Reading the interface of a minibinder against a GS catalytic domain

The starting design is a 78-residue minibinder with three helices and two strands, set against a GS catalytic domain-containing protein. All the structures and outcomes here are computed predictions, and none has been tested experimentally.

Target sequence: MMESVVASILELTNQSLYMLTAVNDFDRFVPHFMAPVNISWGGNNRTTLLRIPNSPKANKRIEFRLPSSNAAPELVIIFLLTATLEGLKIKKAYKKIYGSAYDKQYGLTPLLANLIEAKKCFRFIEIIANYTS

Starting binder: PPYDPAERVNKLIKKQLGKSKVQPEPKKDKKGEPKFKILFKGDDDDDDDDDLEKKLKILLKDVLKDLQKNDKLYKKLQ

The binder's second strand pairs with a target strand, with Phe36, Ile38 and Phe40 making backbone hydrogen bonds to target Phe64, Ile62 and Lys60, respectively. Its helices and first strand gather around a largely hydrophobic target helix that displays Pro73, Leu75, Ile77, Ile78, Leu81 and Leu85. Each mutant is compared with the parent sequence, meaning the best design so far, and substitutions always refer to the binder.

Glu53Asp shortens an acidic side chain in the second helix that only grazes target Leu85 and Leu88. The mutant scores level with the parent sequence. Aspartate is just as distant from those leucines, so there is probably little interaction to gain or lose.

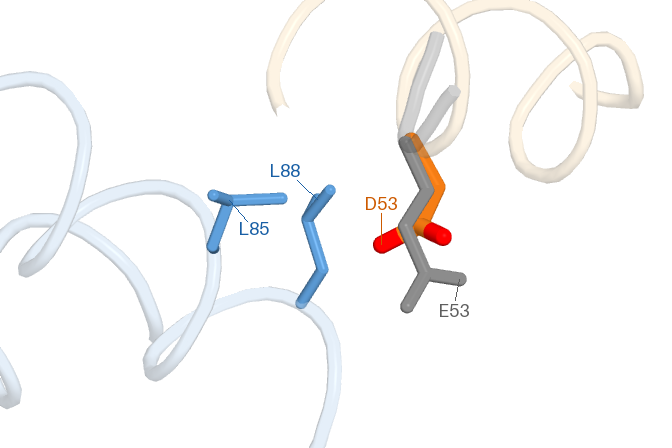
Glu53Asp beside target Leu85 and Leu88, with the old side chain in gray, the new one in orange and target residues in blue. Each close-up shows one of several predicted models, with close polar atoms joined by dashes; the description keeps to bonds found in a majority of the models.

Leu52Arg replaces a neighboring leucine that rests on target Met1. Computed binding hardly moves. Arginine still lies against the methionine, and the hydrocarbon portion of its long side chain may stand in for leucine.

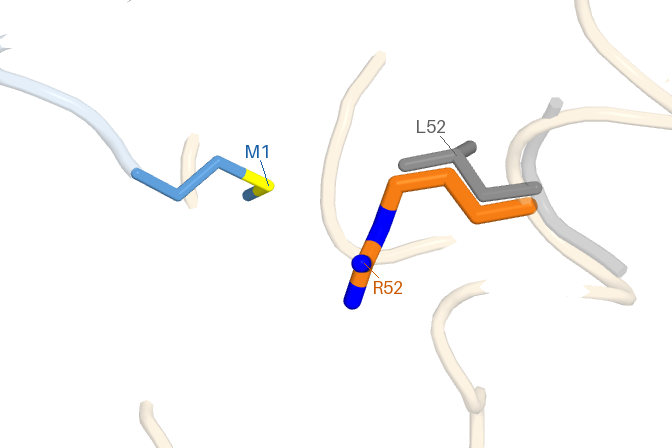
Leu52Arg with target Met1.

Lys37Phe changes a residue in the pairing strand, where lysine leans on target Glu63 and holds its positive charge near target Arg61. The result is a large predicted gain, and this mutant becomes the parent sequence. Phenylalanine lies across target Arg61, Ile62 and Glu63, while binder Glu25 forms a salt bridge to Arg61. The likely benefit is twofold: a repulsion disappears, and a flat ring covers the exposed face of the strand. Binder Lys27 now sits near Arg61, however, so some like-charge proximity remains.

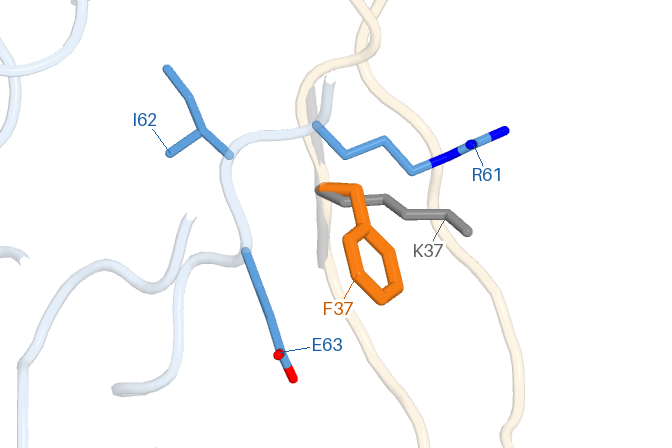
Lys37Phe with target Arg61, Ile62 and Glu63.

Glu25Thr swaps out the first-strand glutamate that pairs with target Arg61. The modelled interface deteriorates. Threonine merely brushes target Ile77, the salt bridge is gone, and binder Phe37 loses touch with target Ile62. A short, neutral side chain cannot offer the arginine a countercharge, which may account for the loss.

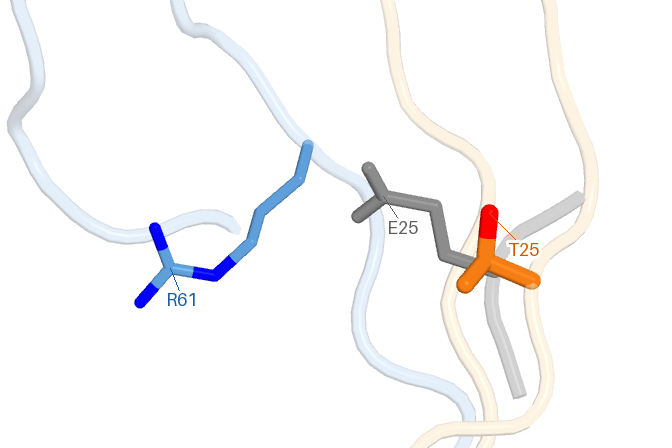
Glu25Thr with target Arg61.

Next door, Pro24Glu replaces a proline nestled against target Ile77 and Leu81. This mutant is predicted to bind far worse. Glutamate does find contacts, touching target Leu80 and Leu81 and hydrogen bonding to Thr84 and the Leu81 backbone, but the salt bridge from binder Glu25 disappears. New hydrogen bonds apparently cannot repay the cost of putting a charge on a greasy surface and giving up proline's rigidity.

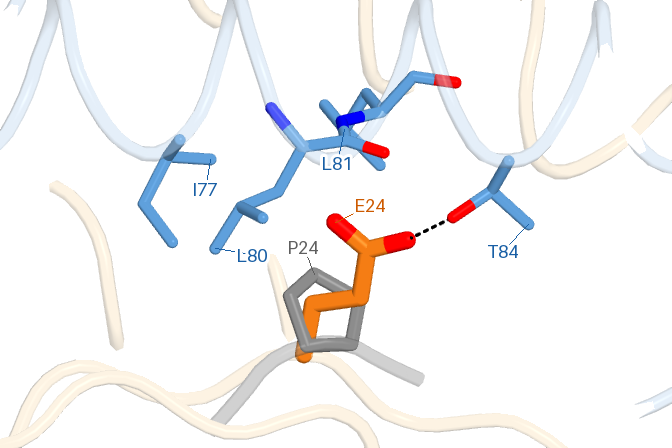
Pro24Glu among target Ile77, Leu80, Leu81 and Thr84.

Lys41Arg + Leu59Ile + Leu60Val + Leu64Ala alters a lysine at the fringe of target Ala58 and three leucines in the second helix. Leu59 touches target Leu81, Leu60 reaches Ile78, Leu81, Ile128 and Tyr131, and Leu64 meets Ile78 and Ile128. Computed binding drops sharply. Arg41 and Ile59 behave much like their predecessors, whereas Val60 and Ala64 both fall short of target Ile78 and Ile128. Underfilling that hydrophobic patch is a plausible cause, though no substitution is tested alone.

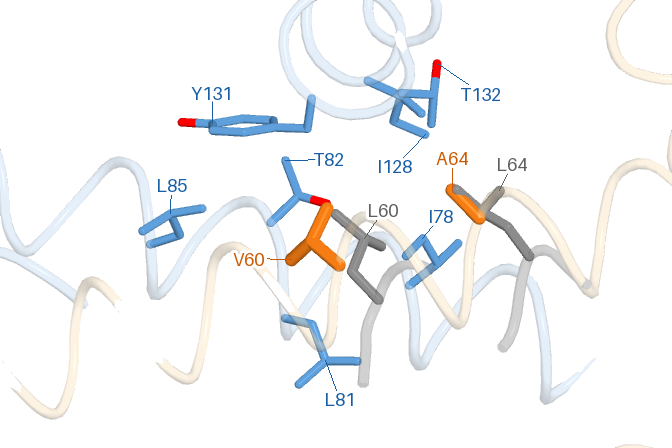
Leu60Val and Leu64Ala facing target Ile78, Leu81, Ile128, Tyr131 and nearby residues.

Val22Ala + Phe36Ile + Leu52Tyr + Leu60Phe combines changes across the interface. Val22 skims target Met1 and Thr84, Phe36 sits among Pro67, Pro73, Val76 and Ile77, Leu52 touches Met1, and Leu60 occupies the patch around Ile78. The mutant scores far below the parent sequence. Ile36 keeps its backbone hydrogen bond but loses target Pro73 and Ile77, and neither Ala22 nor Tyr52 holds a steady contact. Phe60 retains leucine's partners. Thinner packing at position 36 could contribute, as could crowding at 60, but their effects cannot be separated.

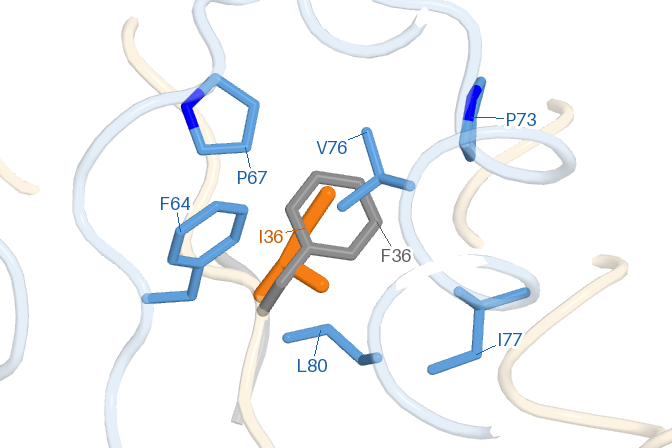
Phe36Ile with target Phe64, Pro67, Pro73, Val76, Ile77 and Leu80.

Asp46Glu lengthens a loop residue that has only a glancing contact with target Met1. There is no appreciable predicted change. Glutamate makes no lasting contact, which suggests this part of the acidic loop contributes little directly.

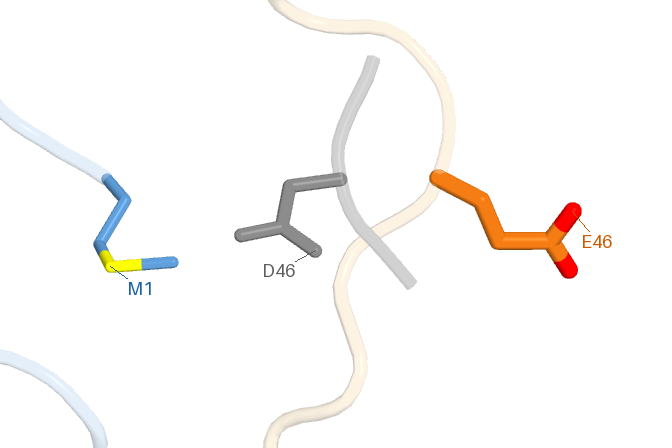
Asp46Glu near target Met1.

Leu39Trp puts a bulky ring on the pairing strand, where leucine touches target Asn59 and Arg61. The modelled interface is about as good as before. Tryptophan keeps the Arg61 contact but not the one with Asn59. The salt bridge from binder Glu25 also vanishes, along with the close approach of binder Lys27 to Arg61. These changes may offset each other, and they show that the bridge is dispensable in at least one setting.

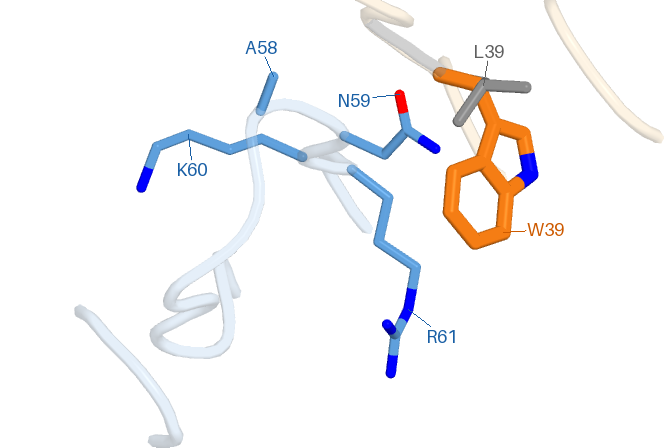
Leu39Trp alongside target Ala58, Asn59, Lys60 and Arg61.

Pro5Arg replaces a first-helix proline that sits against target Pro73. Predicted binding stays essentially the same. Arginine preserves that contact and adds a salt bridge to target Glu74. Charge pairs near water often yield little, because both partners are already well solvated, and that may be the case here.

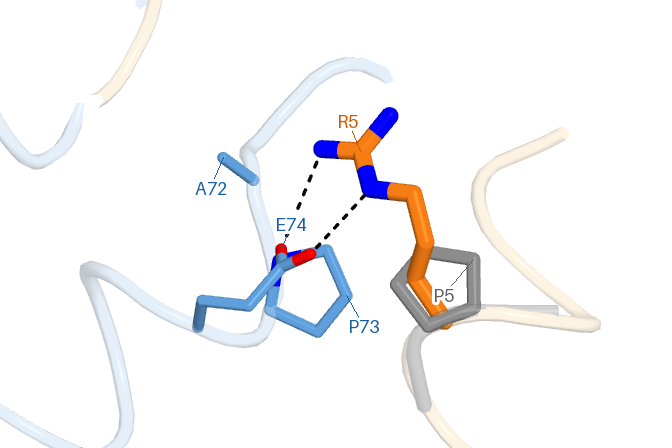
Pro5Arg with target Ala72, Pro73 and Glu74.

Pro24Asp + Glu25Trp + Asp49Tyr + Leu56Ala changes the proline on target Ile77 and Leu81, the glutamate paired with Arg61, a loop aspartate at the edge of Met1, and a leucine on Thr84 and Leu85. A large predicted loss follows. Asp24 has no stable contact, Trp25 lies on target Ile77 with no salt bridge, and Ala56 retains only Leu85, although Tyr49 settles onto Met1. The earlier single substitutions at 24 and 25 make those positions reasonable suspects.

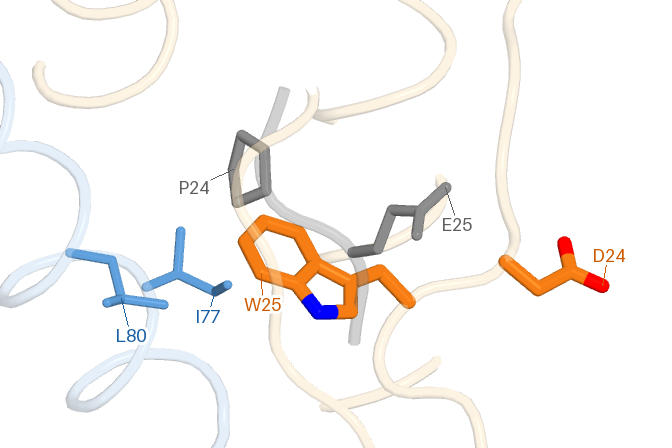
Glu25Trp and Pro24Asp with target Ile77 and Leu80, the old binder overlaid on the new pose.

Phe36Tyr adds a hydroxyl to the ring lodged among target Pro67, Pro73, Val76 and Ile77. The mutant scores on a par with the parent sequence. Tyrosine loses Ile77 but holds the rest, including the backbone bond to target Phe64. Both aromatic residues reach Pro73, which isoleucine did not, so the ring may be what suits this site.

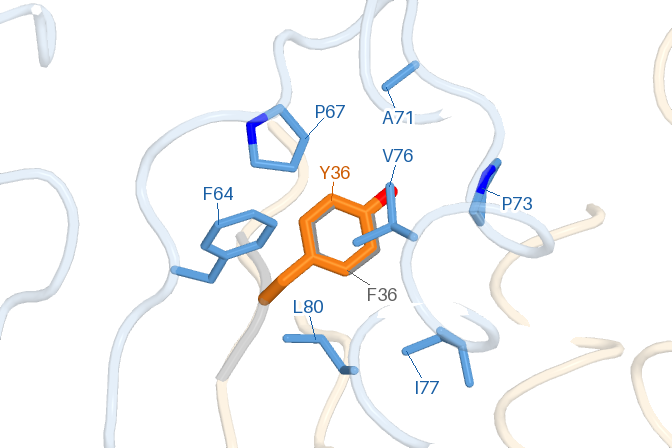
Phe36Tyr surrounded by target Phe64, Pro67, Pro73, Val76, Ile77 and their neighbors.

Phe40Val shrinks a strand residue that contacts target Met1, Met2, Val5 and Ile62. Computed binding is roughly unchanged. Valine's side chain touches only Met2, but the backbone hydrogen bond to target Lys60 survives and binder Ile38 picks up packing against Ile62. Strand pairing probably matters more here than bulk.

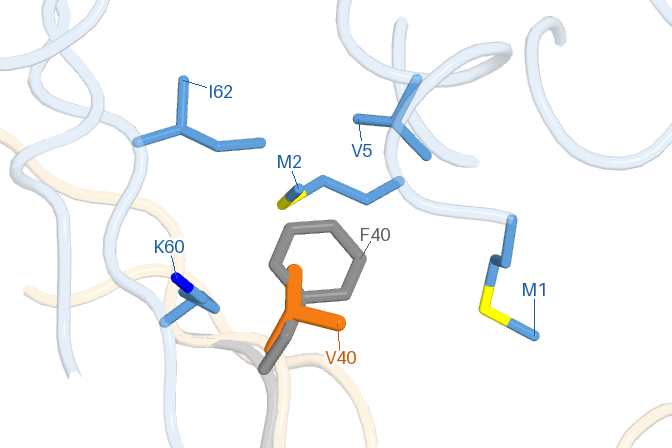
Phe40Val with target Met1, Met2, Val5, Lys60 and Ile62.

In Leu17Ala + Pro26Phe + Leu39Glu + Leu52Gln, the outgoing residues are a leucine grazing target Leu81, a proline on Ile77, a leucine on Asn59 and Arg61, and another on Met1. The design is predicted to bind worse. Ala17 and Gln52 have no steady partners, Phe26 shifts to target Pro73, and Glu39 makes only faint contact despite the positive charges nearby. Several small losses of packing may add up, with no single culprit evident.

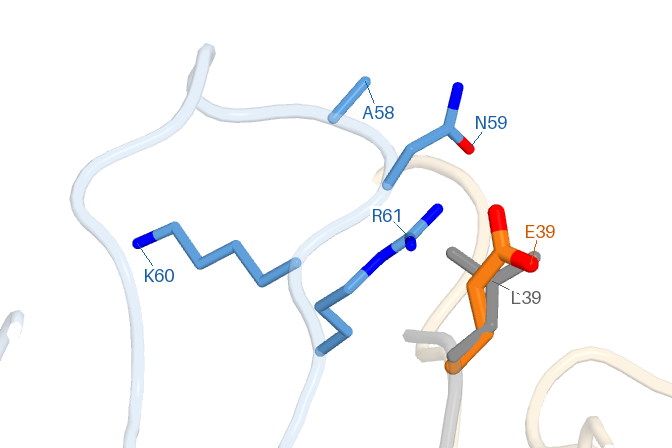
Leu39Glu beside target Ala58, Asn59, Lys60 and Arg61.

Asp49Gln removes a charge from a loop position that scarcely reaches target Met1. The prediction shows neither gain nor loss. Glutamine rests more fully on the methionine, but an extra contact at the end of the target chain seems to be worth little.

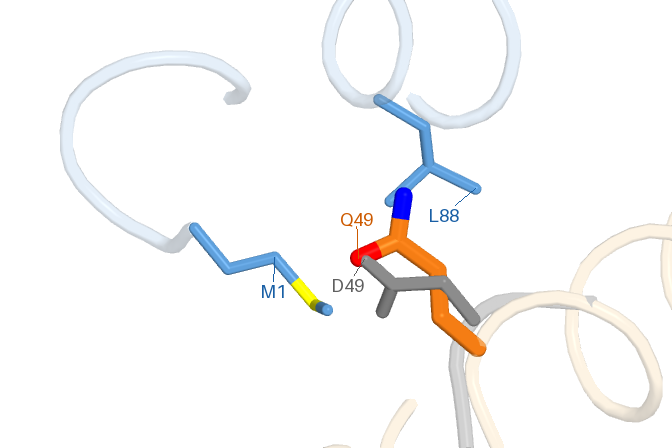
Asp49Gln with target Met1 and Leu88.

Pro5Glu + Phe37Gln + Asp46Asn + Leu77Ile changes the proline on target Pro73, the ring over Arg61, Ile62 and Glu63, the loop aspartate near Met1, and a third-helix leucine touching Met19, Leu75 and Phe124. Computed binding goes down. Glu5 brings a like charge close to target Glu74, Gln37 trades broad packing for a hydrogen bond to Arg61, Asn46 has no steady contact, and Ile77 of the binder misses target Phe124. Losing the ring at 37 is a likely factor given its earlier benefit, but the others may share responsibility.

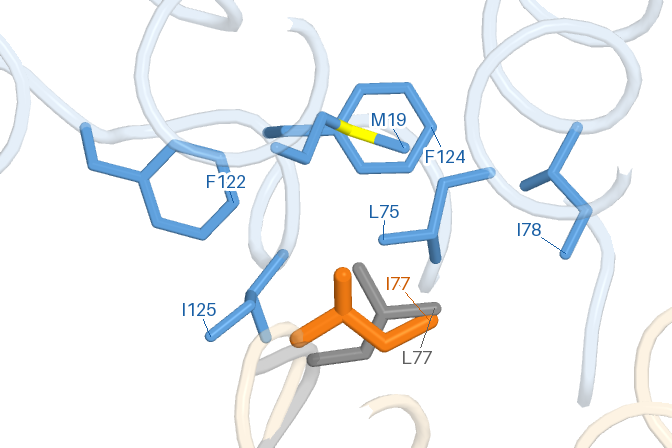
Leu77Ile with target Met19, Leu75, Ile78, Phe122, Phe124 and Ile125.

Ala6Val + Leu56Ile + Leu59Ala + Asp66Asn alters an alanine on target Pro73, a leucine on Thr84 and Leu85, a leucine on Leu81, and an aspartate close to Glu74. The modelled interface improves, and all four substitutions are carried forward. Val6 stays on Pro73, Ile56 now touches Leu81 as well as Leu85, and Ala59 largely withdraws from Leu81. Neutral Asn66 removes the like-charge pairing with Glu74. Relieved repulsion and repacking around Leu81 could both help, though neither is isolated.

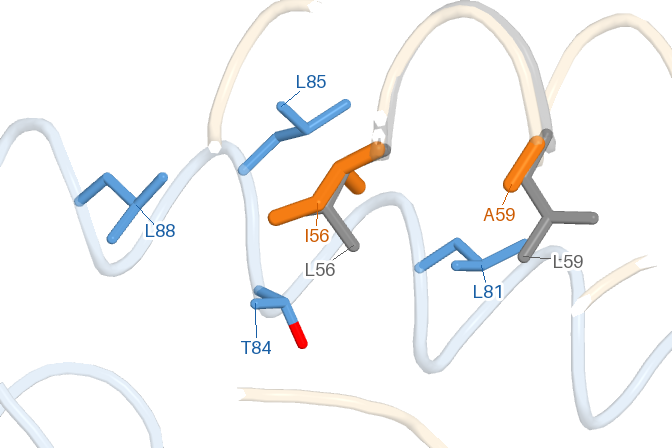
Leu56Ile and Leu59Ala with target Leu81, Thr84, Leu85 and Leu88.

That mutant is the best design overall, carrying Ala6Val + Lys37Phe + Leu56Ile + Leu59Ala + Asp66Asn relative to the start. It is predicted to bind far better than the starting design, and its interface is modelled with confidence.

Final binder: PPYDPVERVNKLIKKQLGKSKVQPEPKKDKKGEPKFFILFKGDDDDDDDDDLEKKIKIALKDVLKNLQKNDKLYKKLQ

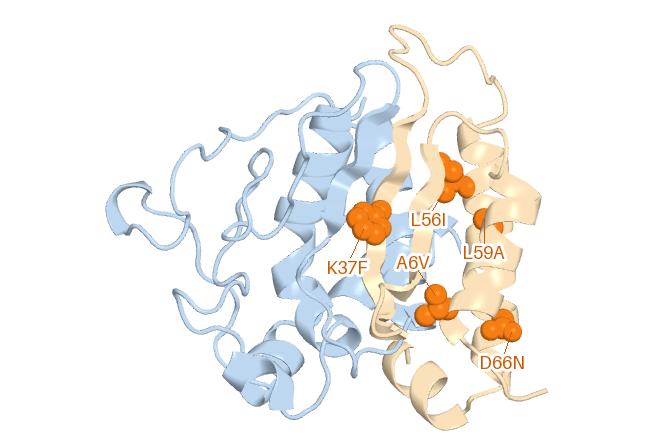
The final complex, with the target in pale blue, the binder in pale orange and side chains that differ from the start as orange spheres.

For this target, the predictions favor a binder that pairs with the exposed strand through positions 36, 38 and 40 while covering the adjacent hydrophobic helix. The clearest preference is for phenylalanine at binder position 37, lying over target Arg61 and Glu63. Phenylalanine and tyrosine both serve at 36, while 40 can be as small as valine. On the binder's first strand, proline at 24 suits the nonpolar surface around target Leu81, and glutamate at 25 suits Arg61.

Evidence from combined substitutions is less certain, but it favors keeping leucines at binder positions 60 and 64 against target Ile78 and Ile128, with a sizeable aliphatic residue at 56 and a neutral one at 66. Binder positions 5, 39, 46, 49, 52 and 53 each accept a substitution with little predicted effect, even where it adds contacts. The things to avoid are an acid at 24, lysine at 37 and, more tentatively, acids beside target Glu74 or smaller side chains in the patch around target Ile78.